# Reshaping a minibinder against a mite glutathione S-transferase

The surface this binder covers, on a glutathione S-transferase from Oppiella nova, is built from helices and their neighboring loops. It mixes nonpolar side chains with charged ones and stretches of exposed backbone. The binder is a 63-residue protein with a helix, three strands and a short tail.

Target sequence: MTTKLYLNYSSPFCRSVLFVAKHLGIDLHEVNVDLVDKQQLRPEFLKLNPRHTLPTLEDEGVVIWESRAIIQYLCNKYGRNSQLYPTDPAERAKVDMVLDFDLGTLAPALKAVRITKLVTNNSTKGAKPTEQQLTTLKDSLTVLDSMIGKNGGYSAGKHLTIADLSLIPQFLTVTTEELADYMHVRHWYSEITAKEMPYFDEINSMAVKSIEDRTRRLTERADKS

Starting binder: MDEALEKFLEEEAEEAVKALEADPKAKRLRVAVMDDDGNPYVIIVKKDKDGKKVKVFIYEWPE

Folding the sequences together gives this model.
């Protein structure tokens, strides 16, 4: 029996699936999809996922894309005794609420910050967030900071859930200075990654390497053209 | 490719070319932009060996 994850480590959404799988002790067959080579657009991948997105999971004949659906599936199938995705309706509703907030509001807002980190040679043209994007980001971080504070250090309840594991990888390039006004978020990121995610440093370092490799290879393709 | 998207990327590429040409020490510039749907692109502009011509490359950066 093989649980395949089609992934690229440069994607925070692929890393959320890796975090959940590691936390649950799920042995994934990782299939790297080379985004520089556009392997996600090849016919064999399009037959699997017509959205050509990562992550894509294939498990016992079930194919699922959307990182947040994948982590729910993994918990429901392999993590029934785990508190990562509680079965109590009220507790689960809080996790789902945070996942929906993540999908619809926070993740799009954080993307603007992540994209500014792809700029080199000190150019800010085209990478600078709009006033609306900055306002949305501040509002979203204020909400997240409040939720973490009210929950005692977690985003969706009294303990670690897939809500936290979905959010954390999106903060890879967010600096302490950018989080200066959000001390519950800063503490949450520091404490959870250090104390509850023994797999974090390994996956995070592979993410950094993947982003660097991806950037370097695009530059090399430009040089050879 | 959507005509509006193509025009947007061409305009951003032209701005990147201007920025590169304005910096005599720079040989290459990398600029990241997002379209109206929030899809990121990386634009690479580079001077040729003689520094007289600028080449433009546009790549999608899916997350």

Every structure and binding outcome here comes from computation, not from experiment. Each variant places mutations in the running best, the most favorably ranked binder up to that point, which at first is the starting design.

## 1. L29H and K46S

The binder's L29, on the first strand, rests against target S123. Its K46, on the second strand, lies against target A222 and D223 and hydrogen bonds to the D223 backbone.

Introduced into the binder, L29H and K46S give a predicted affinity that is severely compromised, and both are dropped. No reliable bound arrangement emerges. Serine is probably too short to reach the backbone that lysine found, though the histidine could be equally responsible.

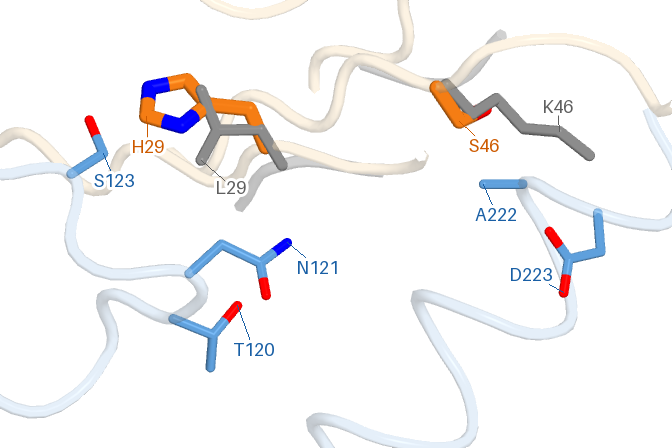
K46S and L29H overlaid on the earlier design's pose, with old side chains in gray, new ones in orange, and target residues including S123, A222 and D223 in blue. These views use one predicted model apiece and draw its polar contacts as dashes; the description keeps to bonds found in a majority of the models.

## 2. E12A and E63G

On the binder's helix, E12 only grazes target G126. At the tip of the tail, E63 forms a salt bridge with target R114 and uses its backbone to hydrogen bond to target S11.

In the E12A/E63G variant, predicted recognition of the target is far poorer, so the running best stands. The binder's placement becomes uncertain. Losing the salt bridge and loosening the tail with glycine seems the likelier cause, but the mutations are not tested separately.

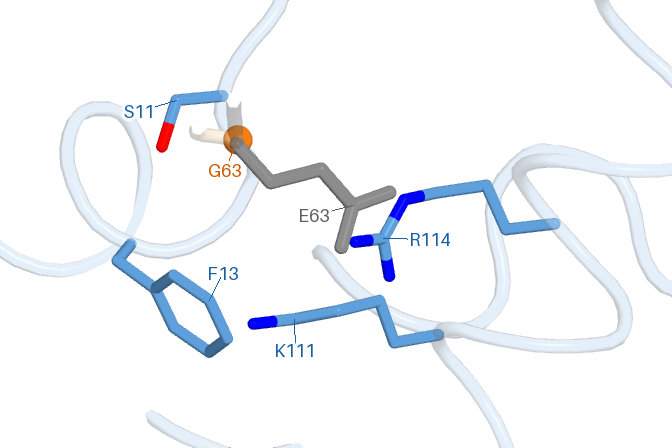
E63G with target S11, F13, K111 and R114.

## 3. E15K and F57K

The binder's E15, also on the helix, pairs its charge with target K125. On the third strand, F57 leans on target A222 and S225.

The modelled interaction between the target and the E15K/F57K variant suffers badly, and the pair is discarded. There is no trustworthy complex to inspect. Charge repulsion from target K125 could contribute, as could replacing a flat ring with a flexible, charged chain.

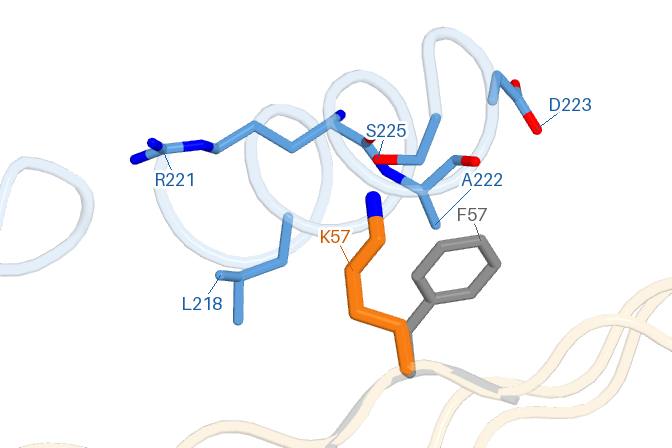
F57K overlaid on the earlier design's pose, near target R221, A222 and S225.

## 4. E15D and F57L

Here the binder's E15, the partner of target K125, keeps its charge but shortens by one carbon. F57, beside target A222 and S225, stays nonpolar but becomes branched.

The prediction marks E15D/F57L as strongly affinity-reducing, and neither mutation is kept. The binder finds no convincing position on the target. Preserving charge and hydrophobicity is apparently not enough, which suggests that reach or shape matters at one or both sites.

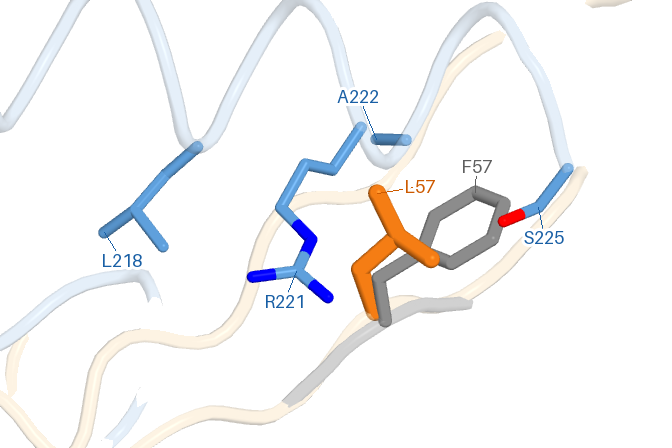
F57L superimposed on the earlier design's pose, with target L218, R221, A222 and S225.

## 5. A32K

On the binder's first strand, A32 tucks its methyl group against target I115 and L118. Its backbone hydrogen bonds to that of target A127.

If the binder takes on A32K, its engagement with the target is expected to be greatly impaired, so alanine stays. The resulting complex is uncertain, but this time a single mutation is responsible. A long, charged side chain probably has neither room nor enough water around it against these nonpolar residues.

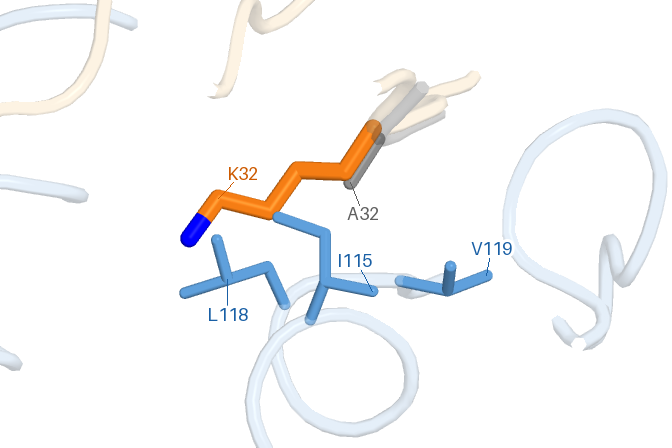
A32K overlaid on the earlier design's pose, beside target I115, L118 and V119.

## 6. E15G and F57M

E15G removes the binder side chain that pairs with target K125. F57M puts a flexible, nonpolar chain where the ring meets target A222 and S225.

The binder with E15G and F57M is predicted to roughly match the running best, which stays in place. G15 makes no lasting contact, while M57 still touches target A222. The salt bridge therefore looks dispensable, at least alongside methionine, which may adapt to this surface more easily than branched leucine.

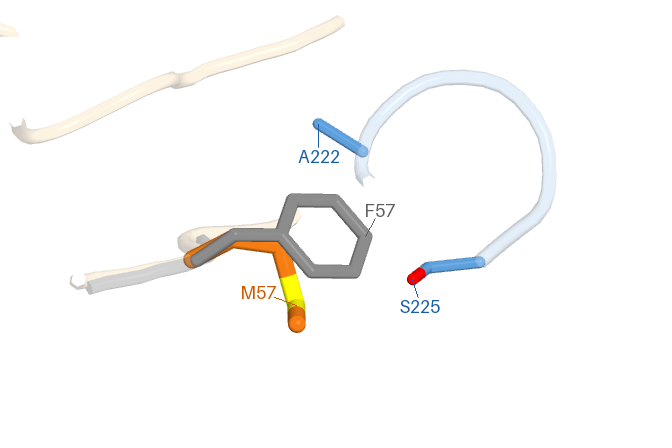
F57M next to target A222 and S225.

## 7. A32F and I44N

The binder's A32 faces target I115 and L118. Its I44, on the second strand, sits against target L218 and A222.

Together, A32F and I44N give a sharply compromised computed affinity, and both are set aside. The way the partners meet is left unresolved. Phenylalanine may crowd position 32 as lysine seems to, while asparagine brings a polar amide to a nonpolar patch. Either could explain the loss.

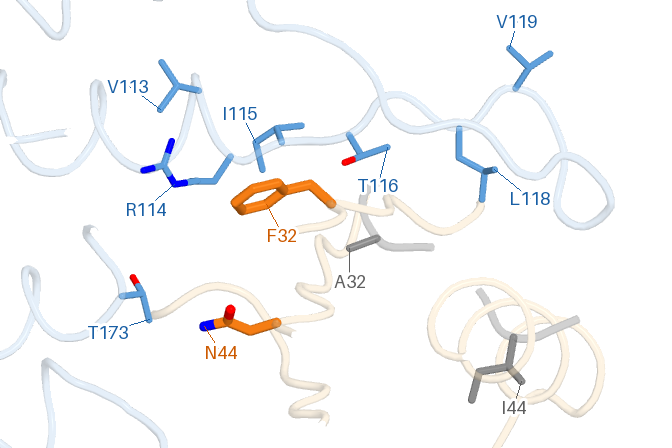
A32F and I44N, with target residues including I115, L118 and V119.

## 8. I44L and P62S

I44L moves a branch point in the binder side chain that meets target L218 and A222. In the tail, P62 touches target L35, and its backbone hydrogen bonds to target R214.

In the I44L/P62S variant, modelled recognition of the target is poorer, and the running best is unchanged. No dependable contacts can be read. Leucine may fit less snugly, or serine may relax a tail that proline held in shape.

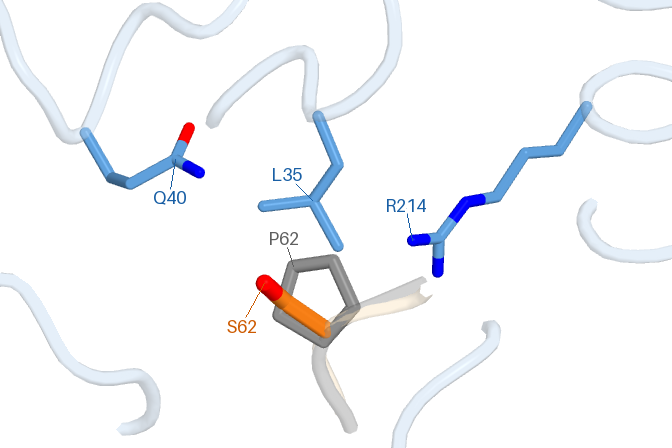
P62S with target L35, Q40 and R214.

## 9. K46R

The binder's K46 lies along target A222 and D223 and donates a hydrogen bond to the D223 backbone. K46R keeps the positive charge but spreads it over a broader group.

The predicted interaction between the target and the K46R variant benefits, making it the new running best. R46 hydrogen bonds to the backbones of target A222 and S225 while still touching D223. Arginine's ability to bridge neighboring carbonyls probably explains the gain, which comes even though the backbone bond between binder A32 and target A127 disappears.

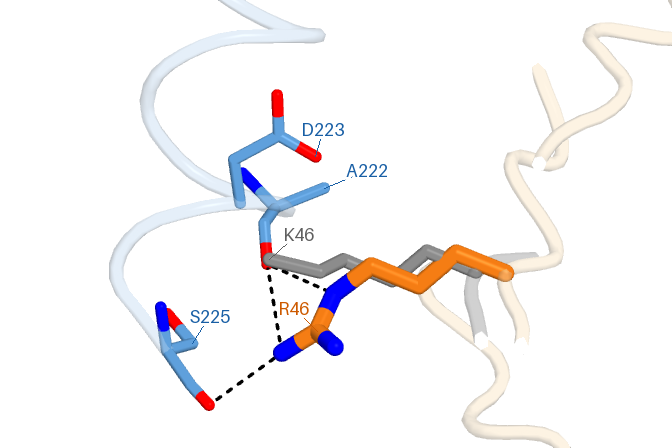
K46R beside target A222, D223 and S225.

## 10. W61E and P62E

In the binder's tail, W61 spreads across target L118, R214, T215 and L218. Its neighbor P62 contacts target L35 and R214.

The computed verdict on W61E/P62E is strongly affinity-reducing, so the tail stays as it was. The variant has no well-defined docking position. Acids near target R214 might look attractive, but glutamate probably cannot replace the broad nonpolar face of tryptophan. Losing proline may add to the damage.

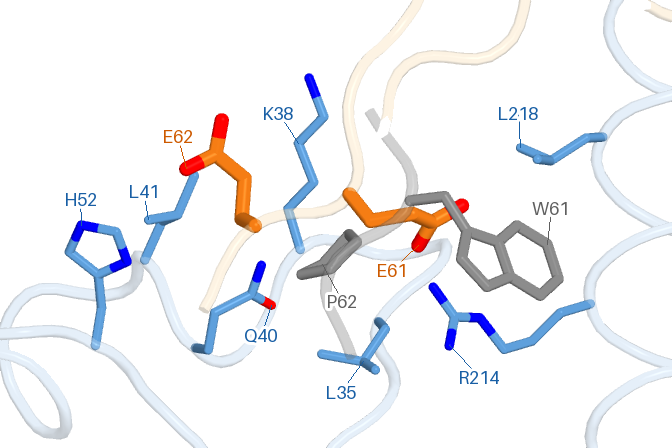
W61E and P62E overlaid on the earlier design's pose, near target L35, R214 and L218.

## 11. R28H and I44E

In the running best, R28 on the first strand touches target T219 and forms a salt bridge with target D223. The binder's I44 nestles among target L218, T219 and A222.

If the binder takes on R28H and I44E, its engagement is predicted to be heavily impaired, and neither is carried forward. The modelled complex is too uncertain to interpret. Histidine, shorter and mostly neutral, likely gives up the salt bridge, while glutamate would put a charge against a largely nonpolar surface.

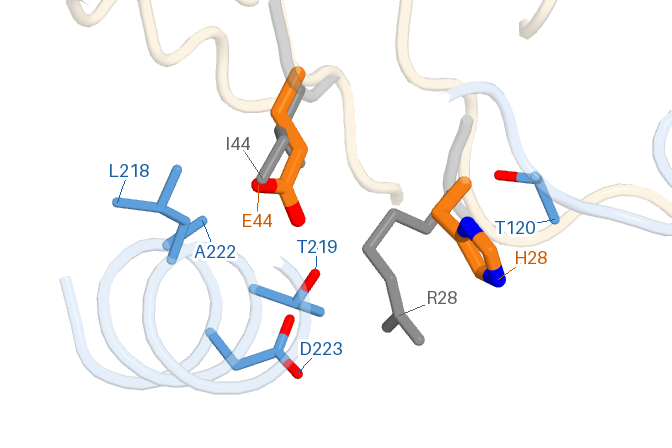
R28H and I44E superimposed on the earlier design's pose, with target L218, T219, A222 and D223.

## 12. I44V and Y59L

I44V trims a carbon from the binder's contact with target L218, T219 and A222. On the third strand, Y59 lays its ring on target L218 and hydrogen bonds to the backbone of target A222.

The binder with I44V and Y59L is expected to underperform the running best by a wide margin, and it is dropped. No clear binding mode appears. Both replacements are smaller and may leave gaps around target L218, and leucine has no hydroxyl to offer the backbone.

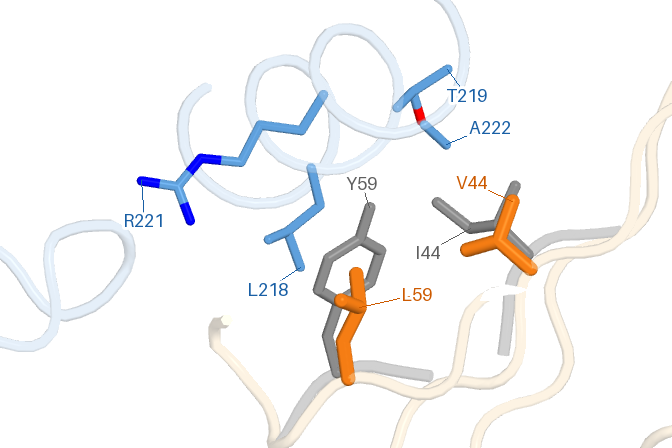
I44V and Y59L overlaid on the earlier design's pose, beside target L218, T219, R221 and A222.

## 13. Y59V and P62E

This pair replaces the binder's Y59, which holds target L218 and A222, and its P62, which meets target L35 and R214.

Placed in the binder, Y59V and P62E leave predicted affinity badly compromised, so the K46R design remains the running best. The new contacts cannot be assigned reliably. Valine lacks tyrosine's reach and hydroxyl, and glutamate lacks proline's rigidity, so either could account for the drop.

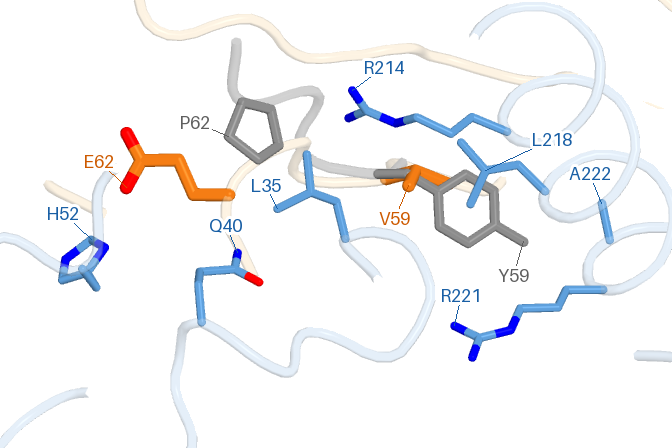
Y59V and P62E laid over the earlier design's pose, near target L35, R214, L218 and A222.

## 14. A32G and F57H

A32G removes the binder methyl group that touches target I115 and L118. F57H puts a smaller, polar ring where phenylalanine meets target A222 and S225.

In the A32G/F57H variant, predicted recognition of the target is better, and both mutations join K46R in the running best. G32 forms a backbone-to-backbone hydrogen bond with target L118. H57 stays against target A222 and now hydrogen bonds to its backbone.

Elsewhere, binder Y59 gains contact with target R221, while binder R30 loses its bond to the target L118 backbone and binder M34 leaves target I115. Glycine may let the strand approach more closely, and histidine combines a flat shape with a hydrogen bond donor. The credit cannot be divided between them.

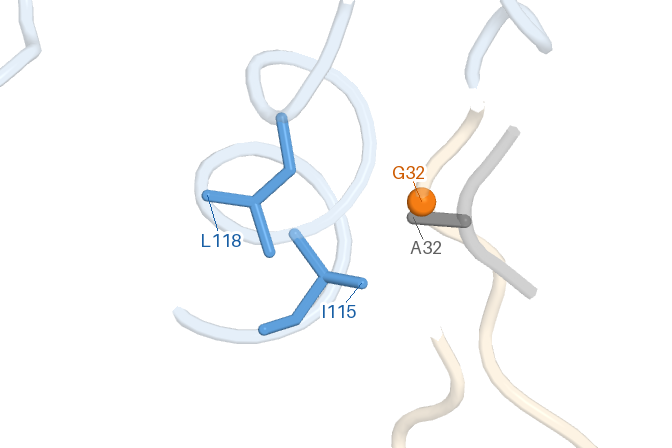
A32G with target I115 and L118.

## 15. E6R and P40A

E6, on the binder's helix, has no persistent contact with the target. P40, on the second strand, rests on target K111 and I115.

The computed interaction between the target and the E6R/P40A variant benefits, and both mutations are kept. R6 also makes no steady contact. A40 touches only target I115, and binder E63 now settles against target K111. Removing proline may let the strand and tail adjust, or the charge reversal may act indirectly. The contacts do not clearly explain the gain.

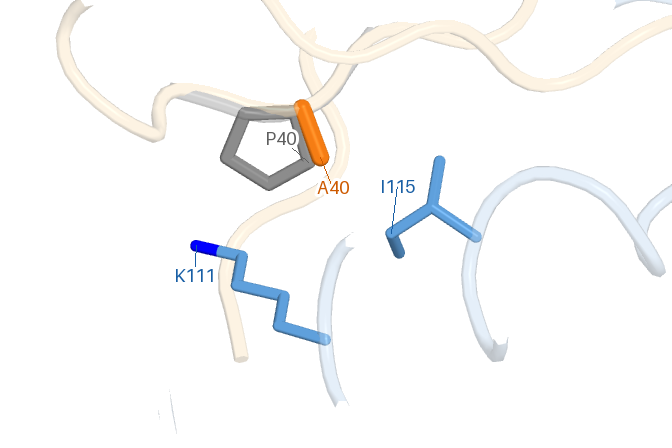
P40A beside target K111 and I115.

## What this target wants from a binder

The best design overall carries E6R, A32G, P40A, K46R and F57H. It is predicted to bind far better than the starting design, and its interface is modelled with confidence.

Final binder: MDEALRKFLEEEAEEAVKALEADPKAKRLRVGVMDDDGNAYVIIVRKDKDGKKVKVHIYEWPE

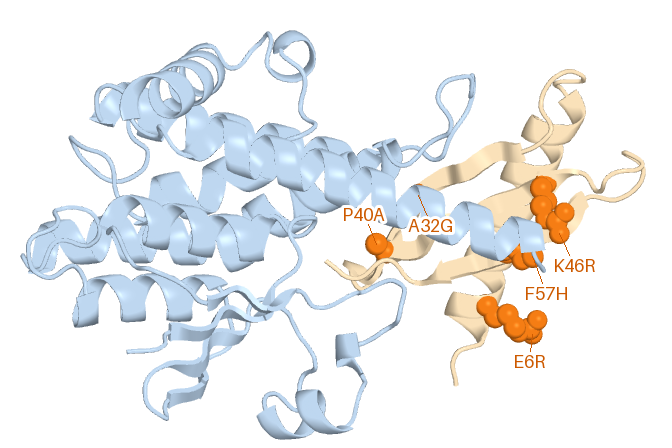
The whole final complex, with the target in pale blue, the binder in pale orange and side chains that differ from the start as orange spheres.

The predictions favor a very small residue at binder position 32, where glycine bonds to the backbone of target L118, next to a backbone pairing between binder R30 and target T120. Around target L218, they favor substantial nonpolar or aromatic side chains: the binder's I44, Y59 and W61. Every variant that replaces one of these is predicted to fare worse, although each also carries a second mutation.

Near target A222 and S225, the predictions favor side chains that can donate hydrogen bonds to backbone. Arginine at binder position 46 is the one improvement shown in isolation, and the binder's H57 and Y59 fit the same pattern. The favored design also retains P62 in its tail and two charge pairs, binder R28 with target D223 and binder E63 with target R114. The binder's helix appears to contribute little direct contact.

The computed results argue against bulk at binder position 32, polar or reshaped side chains at 44, smaller aliphatic residues at 59, acids at 61 and 62, and removing the acid at 63. Even substitutions that look conservative deserve caution on this surface.